# Mutating a minibinder against a Sphingobium LprI-like protein

The target was the lysozyme inhibitor LprI-like N-terminal domain-containing protein from Sphingobium.

Target sequence: MPVSAYAASCDAPRNGFDNVYCFAKVYMDLDRQLNENYVALMKLLNPAQKQVLRDGQRGWIAARDKQCYRSEGNSNAVNIDCALSTTRGRIQFLSDRLAECRGTGCNLSKLGRVGDS

Starting binder sequence: NIFNNPNEMPLEMLSLFRELDDIEKRFKKTGDIKEARRQAKKVMKKLAKVSKELGLEVEDLEEFFEKEVYDEFEKR

This is the structural model for those sequences.
Amino acid sequence: MPVSAYAASCDAPRNGFDNVYCFAKVYMDLDRQLNENYVALMKLLNPAQKQVLRDGQRGWIAARDKQCYRSEGNSNAVNIDCALSTTRGRIQFLSDRLAECRGTGCNLSKLGRVGDS
Amino acid sequence: NIFNNPNEMPLEMLSLFRELDDIEKRFKKTGDIKEARRQAKKVMKKLAKVSKELGLEVEDLEEFFEKEVYDEFEKR
């Protein structure tokens, strides 16, 4: 089963374009997972708690962009390892909060955190 | 040099790849292959321009479009 030509291309990248494309695919998938966790967590929160999480997530996005994104002249780039690592960490942070809310109860002291290692 | 670093991706390219993903999602909902192909061609033209400006090797962008993007639309 060819999952997709994208997957085959990433197993054996032919050039620099394939490499950039492969990293973009992984990053977009992580962005989707991040959003899914965020939405699922939001559904378990009251309006005040939603605002705390929303502010924390906005702060995290700003911190990731500051840490991983660079501007040089009229060119902008993202450090791939930085973006993947920080986004995976935030996916886990939100997953932990989600599991707490579904289990013994939401850990409200962590809900608004920007840092999530 | 941020574009010669193997661990860096130009943001414009990331944005263009996101557009391709959105086109695929819309095609899966509408089944409108003609519109999906039209939209994807516009994005591929931009990708070719950006890749050339950044010195990235794109050996056959039309073949990439047909094999990696367009054929994928028809399978899905």

All structures and binding effects described here were computed, and none was measured.

## Candidate 1: M9I

M9I was predicted to leave binding about unchanged, so the starting design remained the baseline. In the binder's short strand, Met9 had reached target Val20, Phe23, Ala24 and Ile80. The shorter, branched isoleucine gave up Phe23 and Ala24 but added a contact with Val78. The backbone hydrogen bond to Val78 survived, suggesting that either hydrophobic side chain suited this strand pairing.

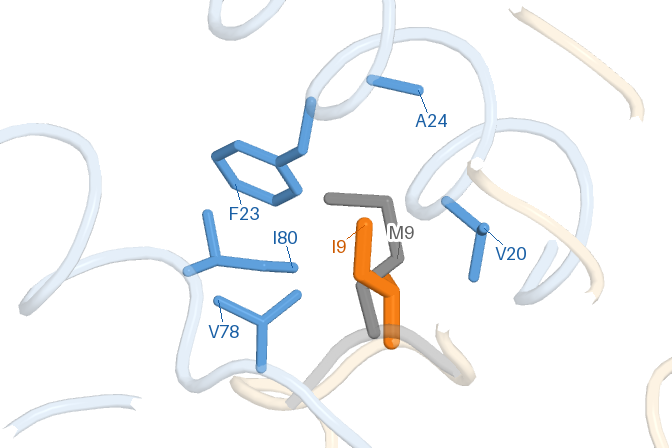
M9I beside target Val20, Phe23, Ala24, Val78 and Ile80, with the old side chain gray, the new one orange and target residues blue. Only one of the repeated predictions is pictured each time, with dashes for its possible hydrogen bonds; only those that persist from model to model count as bonds in the text.

## Candidate 2: L14F

L14F was predicted to weaken binding and was dropped. Leu14, in the binder's first helix, had rested against target Ala24 and Tyr27. With phenylalanine, the complex could not be modelled reliably. The rigid ring may have been too bulky for the space.

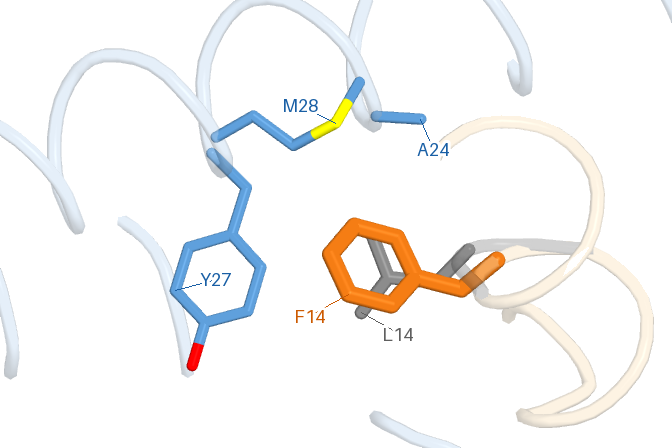
L14F with target Ala24, Tyr27 and Met28.

## Candidate 3: E8R/L14F/E68Q

E8R/L14F/E68Q was computed to be highly unfavorable and was discarded, with no dependable binding geometry. Binder Glu8, in the strand, had formed a salt bridge with target Arg70, and Glu68, in the third helix, another with target Arg14. The mutations reversed the first charge and removed the second. Since L14F alone cost less, one or both probably added to the damage.

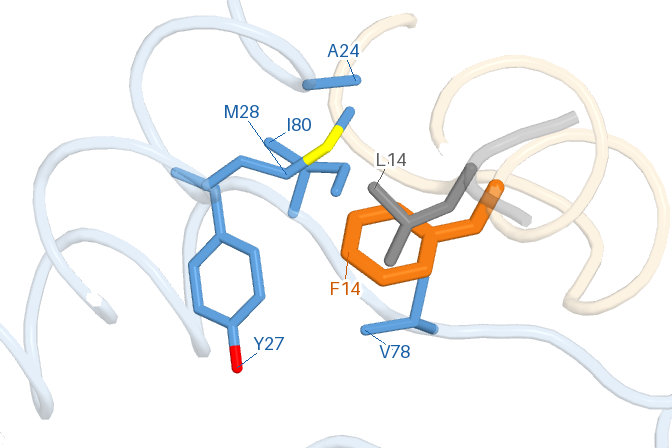
L14F among target Ala24, Tyr27, Met28, Val78 and Ile80.

## Candidate 4: M9I/L11V/I33K

M9I/L11V/I33K was predicted to strengthen binding and became the baseline. Val11, at the start of the binder's first helix, kept leucine's contacts with target Tyr69, Asn76, Ala77 and Val78, including the backbone hydrogen bond to Asn76. Position 33, in the second helix, made no persistent target contact before or after. M9I alone had been neutral, which pointed to the other mutations or the combination, although the contacts offered no clear explanation.

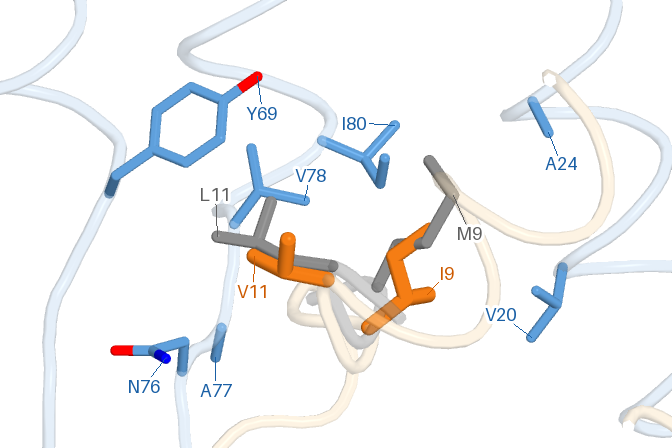
M9I and L11V with target Val20, Ala24, Tyr69, Asn76, Ala77, Val78 and Ile80.

## Candidate 5: F17Q

F17Q was predicted to bind far worse, and the baseline stood. Binder Phe17, in the first helix, had lain against a hydrophobic patch formed by the target's own Phe17, Val20, Tyr21 and Ala24. Glutamine left the binder's placement uncertain, probably because a polar amide was a poor cover for that surface.

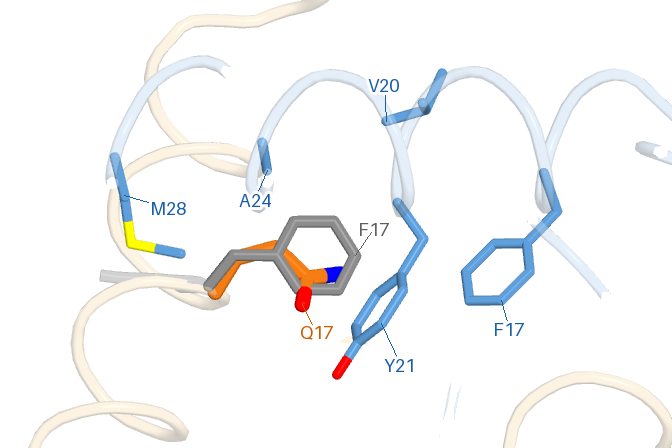
F17Q with target Phe17, Val20, Tyr21, Ala24 and Met28.

## Candidate 6: M13I/R18M/E68M

M13I/R18M/E68M made little difference to predicted binding and was not kept. In the binder's first helix, Ile13 only grazed target Val20, whereas methionine had contacted both Val20 and Phe17. Met18 stayed against target Met28 but lost arginine's salt bridge to Asp31. Met68 still touched target Tyr21, without the hydrogen bond glutamate made in this baseline. The binder also repositioned, and a new salt bridge from its Glu24 to target Lys25 may have offset some losses.

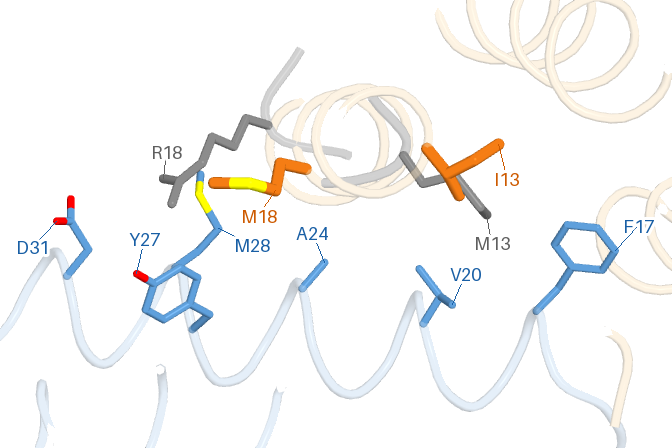
R18M and M13I with target Phe17, Val20, Ala24, Tyr27, Met28 and Asp31.

## Candidate 7: E8V/R18D/F64M

E8V/R18D/F64M was computed to be unfavorable and was set aside. The binder moved, and its Val8 touched only target Asn79, losing the Arg70 salt bridge. Asp18 replaced the positive partner of target Asp31 with a potentially repulsive negative charge. Met64, in the binder's third helix, kept phenylalanine's contacts with target Phe17 and Tyr21 and added Tyr6. No single mutation could be blamed.

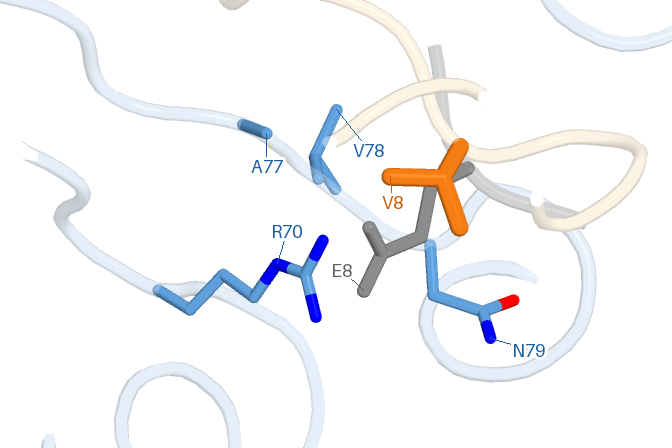
E8V with target Arg70, Ala77, Val78 and Asn79.

## Candidate 8: F17H

F17H was predicted to weaken binding and was not adopted. Histidine still touched target Tyr21 and Ala24 but no longer reached Phe17 or Val20. Its flat ring may have made it less harmful than glutamine, while its polarity still suited the patch poorly.

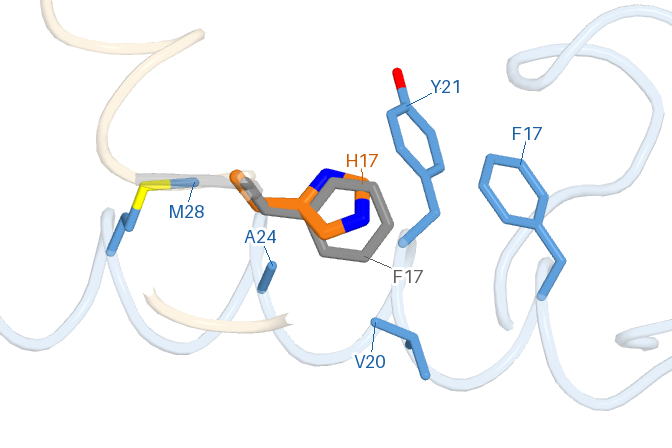
F17H with target Phe17, Val20, Tyr21, Ala24 and Met28.

## Candidate 9: V11F

With V11F, the binder was predicted to bind worse, so valine stayed. Phenylalanine preserved the backbone hydrogen bond to target Asn76 and most neighboring contacts, but lost Ala77. Elsewhere, binder Lys67 came near the like-charged target Arg14. A large ring seemed to fit here less well than an aliphatic side chain.

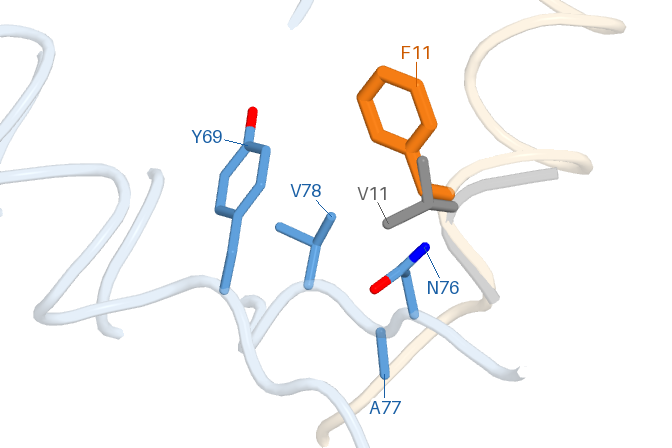
V11F with target Tyr69, Asn76, Ala77 and Val78.

## Candidate 10: P10R/F17H/E68N

P10R/F17H/E68N was predicted to weaken binding sharply and was rejected, with no trustworthy model of the complex. Pro10, in the binder's strand, had only brushed target Asn76, while Glu68 had hydrogen-bonded to target Tyr21. The loss exceeded that of F17H alone, so removing proline's backbone restraint, adding arginine's charge or shortening residue 68 may have contributed.

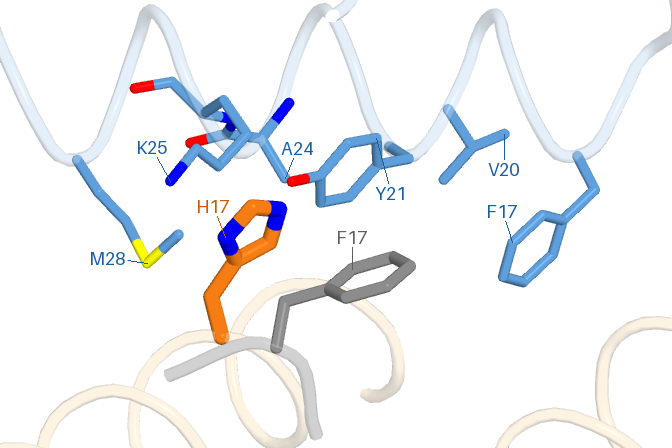
F17H, with the variant overlaid on the earlier design's pose, beside target Phe17, Val20, Tyr21, Ala24, Lys25 and Met28.

## Candidate 11: F17L

F17L was computed to be roughly neutral, and the baseline kept phenylalanine. Like histidine, leucine contacted only target Tyr21 and Ala24, yet it fared better. This suggested that hydrophobicity mattered more than aromaticity, although new salt bridges from binder Asp21 and Glu24 to target Lys25 may also have compensated.

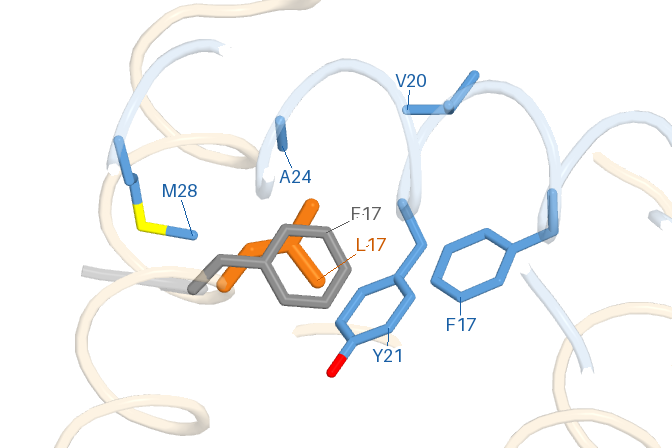
F17L with target Phe17, Val20, Tyr21, Ala24 and Met28.

## Candidate 12: L56Y

L56Y was predicted to bind better and was carried forward as the baseline. In the loop between the binder's second and third helices, leucine had touched only target Gly16. Tyrosine extended to Val20 as well, and binder Leu47 gained contact with target Phe17. Because glycine has no side chain, there was plausibly room for a ring to cover more of the hydrophobic patch.

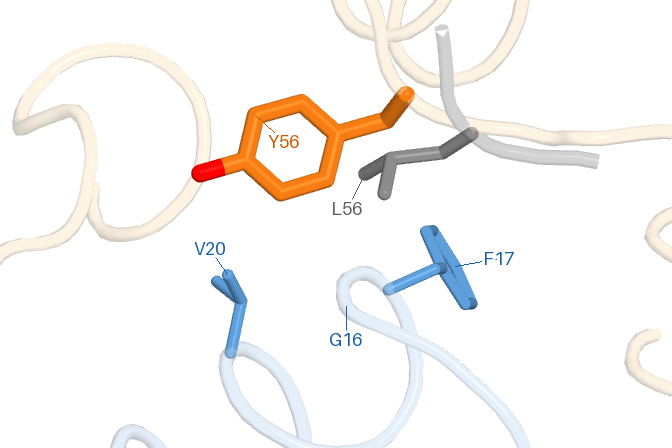
L56Y with target Gly16, Phe17 and Val20.

## Candidate 13: E8I/L61V/E63Q

E8I/L61V/E63Q was computed to be favorable and became the new baseline. Binder Ile8 gave up the salt bridge to target Arg70 and touched only Asn79, though its branched side chain may have suited the strand. In the third helix, Val61 kept leucine's contact with target Phe17, and Gln63 reached target Arg14, which glutamate had not steadily done. Binder Leu14 and Phe17 both gained target Met28, while Ile9 lost some packing. The benefit could not be assigned to one mutation, but the Arg70 bridge appeared dispensable.

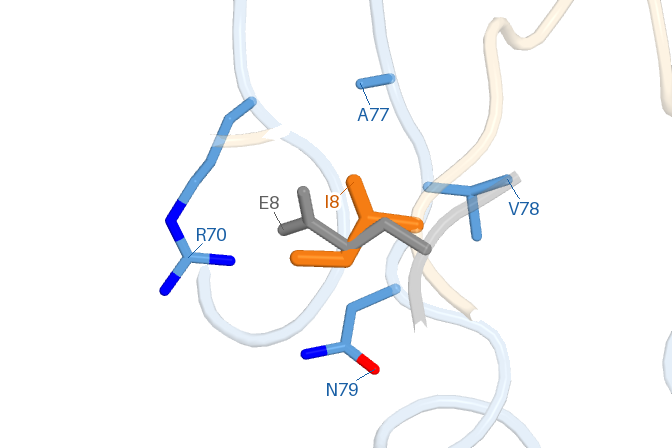
E8I with target Arg70, Ala77, Val78 and Asn79.

## Candidate 14: L14K/E24D/E72D

For L14K/E24D/E72D, predicted binding was much weaker and no reliable arrangement emerged, so the baseline held. Binder Leu14 had been nestled against target Tyr27, Met28 and Val78, where burying a lysine charge would probably be costly. The other mutations shortened binder Glu24, in the first helix, which had hydrogen-bonded to target Ser4, and Glu72, in the third, which had touched target Ala5. Their share was unknown.

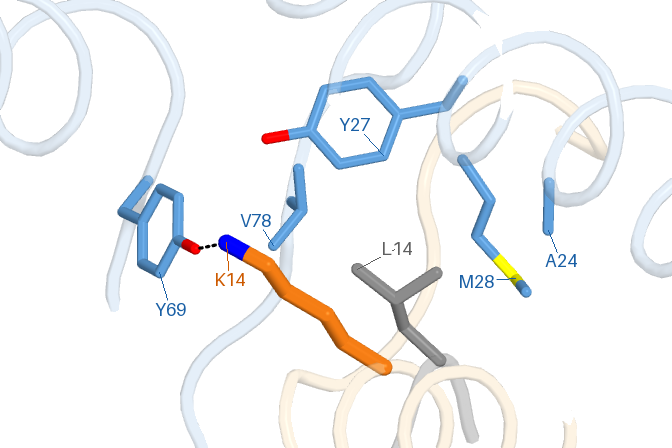
L14K with target Ala24, Tyr27, Met28, Tyr69 and Val78.

## Candidate 15: R18D/K28R/V69W

R18D/K28R/V69W was predicted to bind worse and was not retained. Binder Asp18 again kept target Met28 but lost the Asp31 salt bridge. Arg28, in the binder's first helix, lost lysine's contact with target Pro2, and Trp69, in the third, lost valine's contact with target Tyr6. Both candidates containing R18D had fared worse, consistent with an acid being unwelcome near Asp31, though neither isolated it.

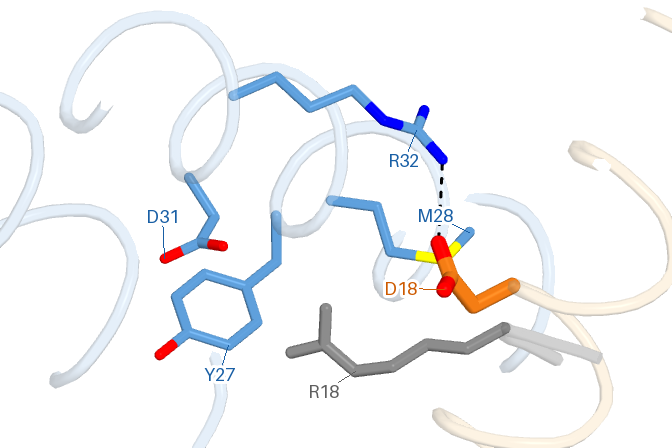
R18D with target Tyr27, Met28, Asp31 and Arg32.

## Candidate 16: I9M/E24L/E68D

I9M/E24L/E68D was predicted to bind about as well as the baseline, which stayed in place. Binder Met9 regained target Val20 and Ala24, while Leu24 lost the hydrogen bond to target Ser4. Binder Asp68 kept the salt bridge to target Arg14 but lost Ser9 and lay near the like-charged Asp18. Gains and losses may have cancelled.

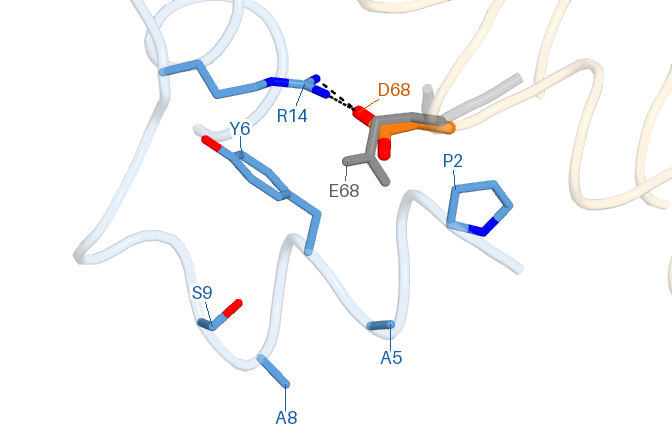
E68D with target Pro2, Ala5, Tyr6, Ala8, Ser9 and Arg14.

## Candidate 17: F3I/F17E/E24D

F3I/F17E/E24D was computed to be strongly unfavorable and was discarded, as the binder could not be placed with confidence. Phe3, in the binder's opening loop, had touched target Ala77, and Glu24 had bonded to target Ser4. Given the earlier polar substitutions at binder position 17, a charge against target Phe17, Tyr21, Ala24 and Met28 was the likeliest cause, though it was not tested alone.

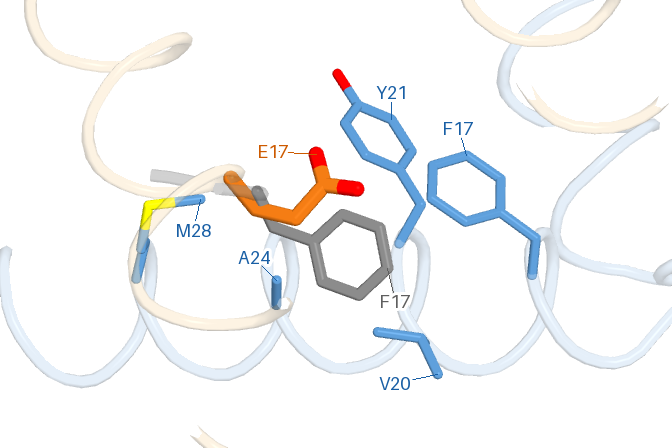
F17E with target Phe17, Val20, Tyr21, Ala24 and Met28.

## Candidate 18: P10H/F64N/E68N

P10H/F64N/E68N was predicted to weaken binding greatly, leaving the baseline unchanged. The binder settled differently, with His10 touching target Glu72 and hydrogen-bonding to Ser75. Binder Asn64 kept target Phe17 and gained Asn15 but lost Ser9 and Tyr21. Asn68 exchanged the salt bridge to target Arg14 for hydrogen bonds with Arg14 and Asp18. These polar contacts apparently did not make up for the lost ring, charge or proline.

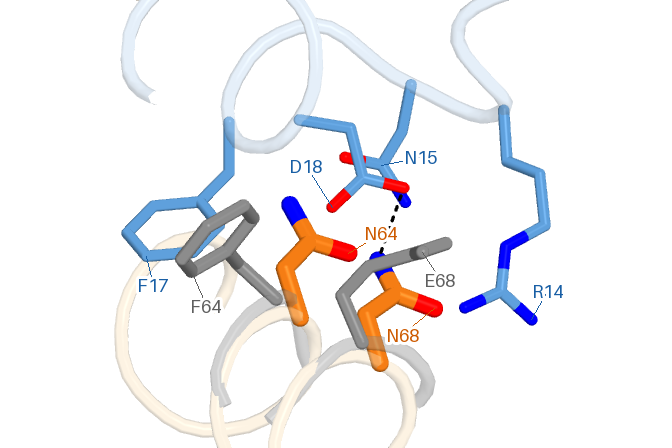
E68N and F64N, with the old binder overlaid on the new pose, beside target Arg14, Asn15, Phe17 and Asp18.

## The final design and the target's preferences

Candidate 13 was the best overall, carrying E8I/M9I/L11V/I33K/L56Y/L61V/E63Q. It was predicted to bind far better than the starting design, with a confidently modelled interface.

Final binder sequence: NIFNNPNIIPVEMLSLFRELDDIEKRFKKTGDKKEARRQAKKVMKKLAKVSKELGYEVEDVEQFFEKEVYDEFEKR

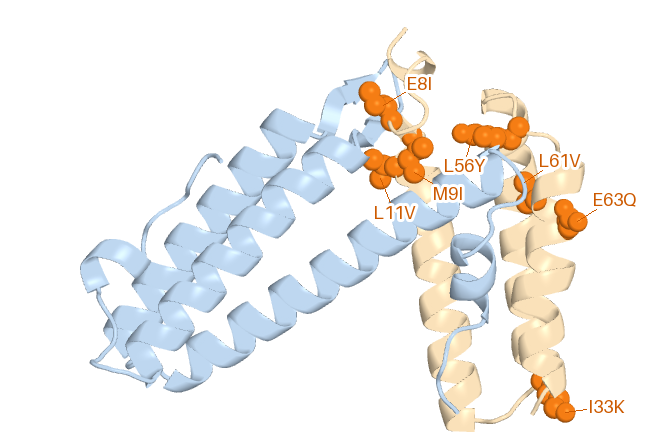
The final complex, with the target pale blue, the binder pale orange and side chains that differ from the start as orange spheres.

The predictions favored hydrophobic coverage of the target helix running from Gly16 to Met28. Binder position 17 needed a nonpolar side chain, with phenylalanine and leucine comparable, and position 14 did best with leucine. Tyrosine at 56 extended this coverage, while binder Met13, Val61 and Phe64 also met target Phe17.

Alongside that patch, binder residues 7, 9 and 11 made backbone hydrogen bonds to target Ile80, Val78 and Asn76. Position 9 accepted methionine or isoleucine, and position 11 favored valine over phenylalanine. At the edges, binder Arg18 and Glu68 paired with target Asp31 and Arg14, although a candidate with methionine at both positions was computed to be neutral.

The predictions argued most clearly against polar residues at binder position 17 and phenylalanine at 11 or 14. On the weaker evidence of combined mutations, they also disfavored charge at 14 or 17, aspartate at 18, asparagine at 64 or 68, and replacing Pro10.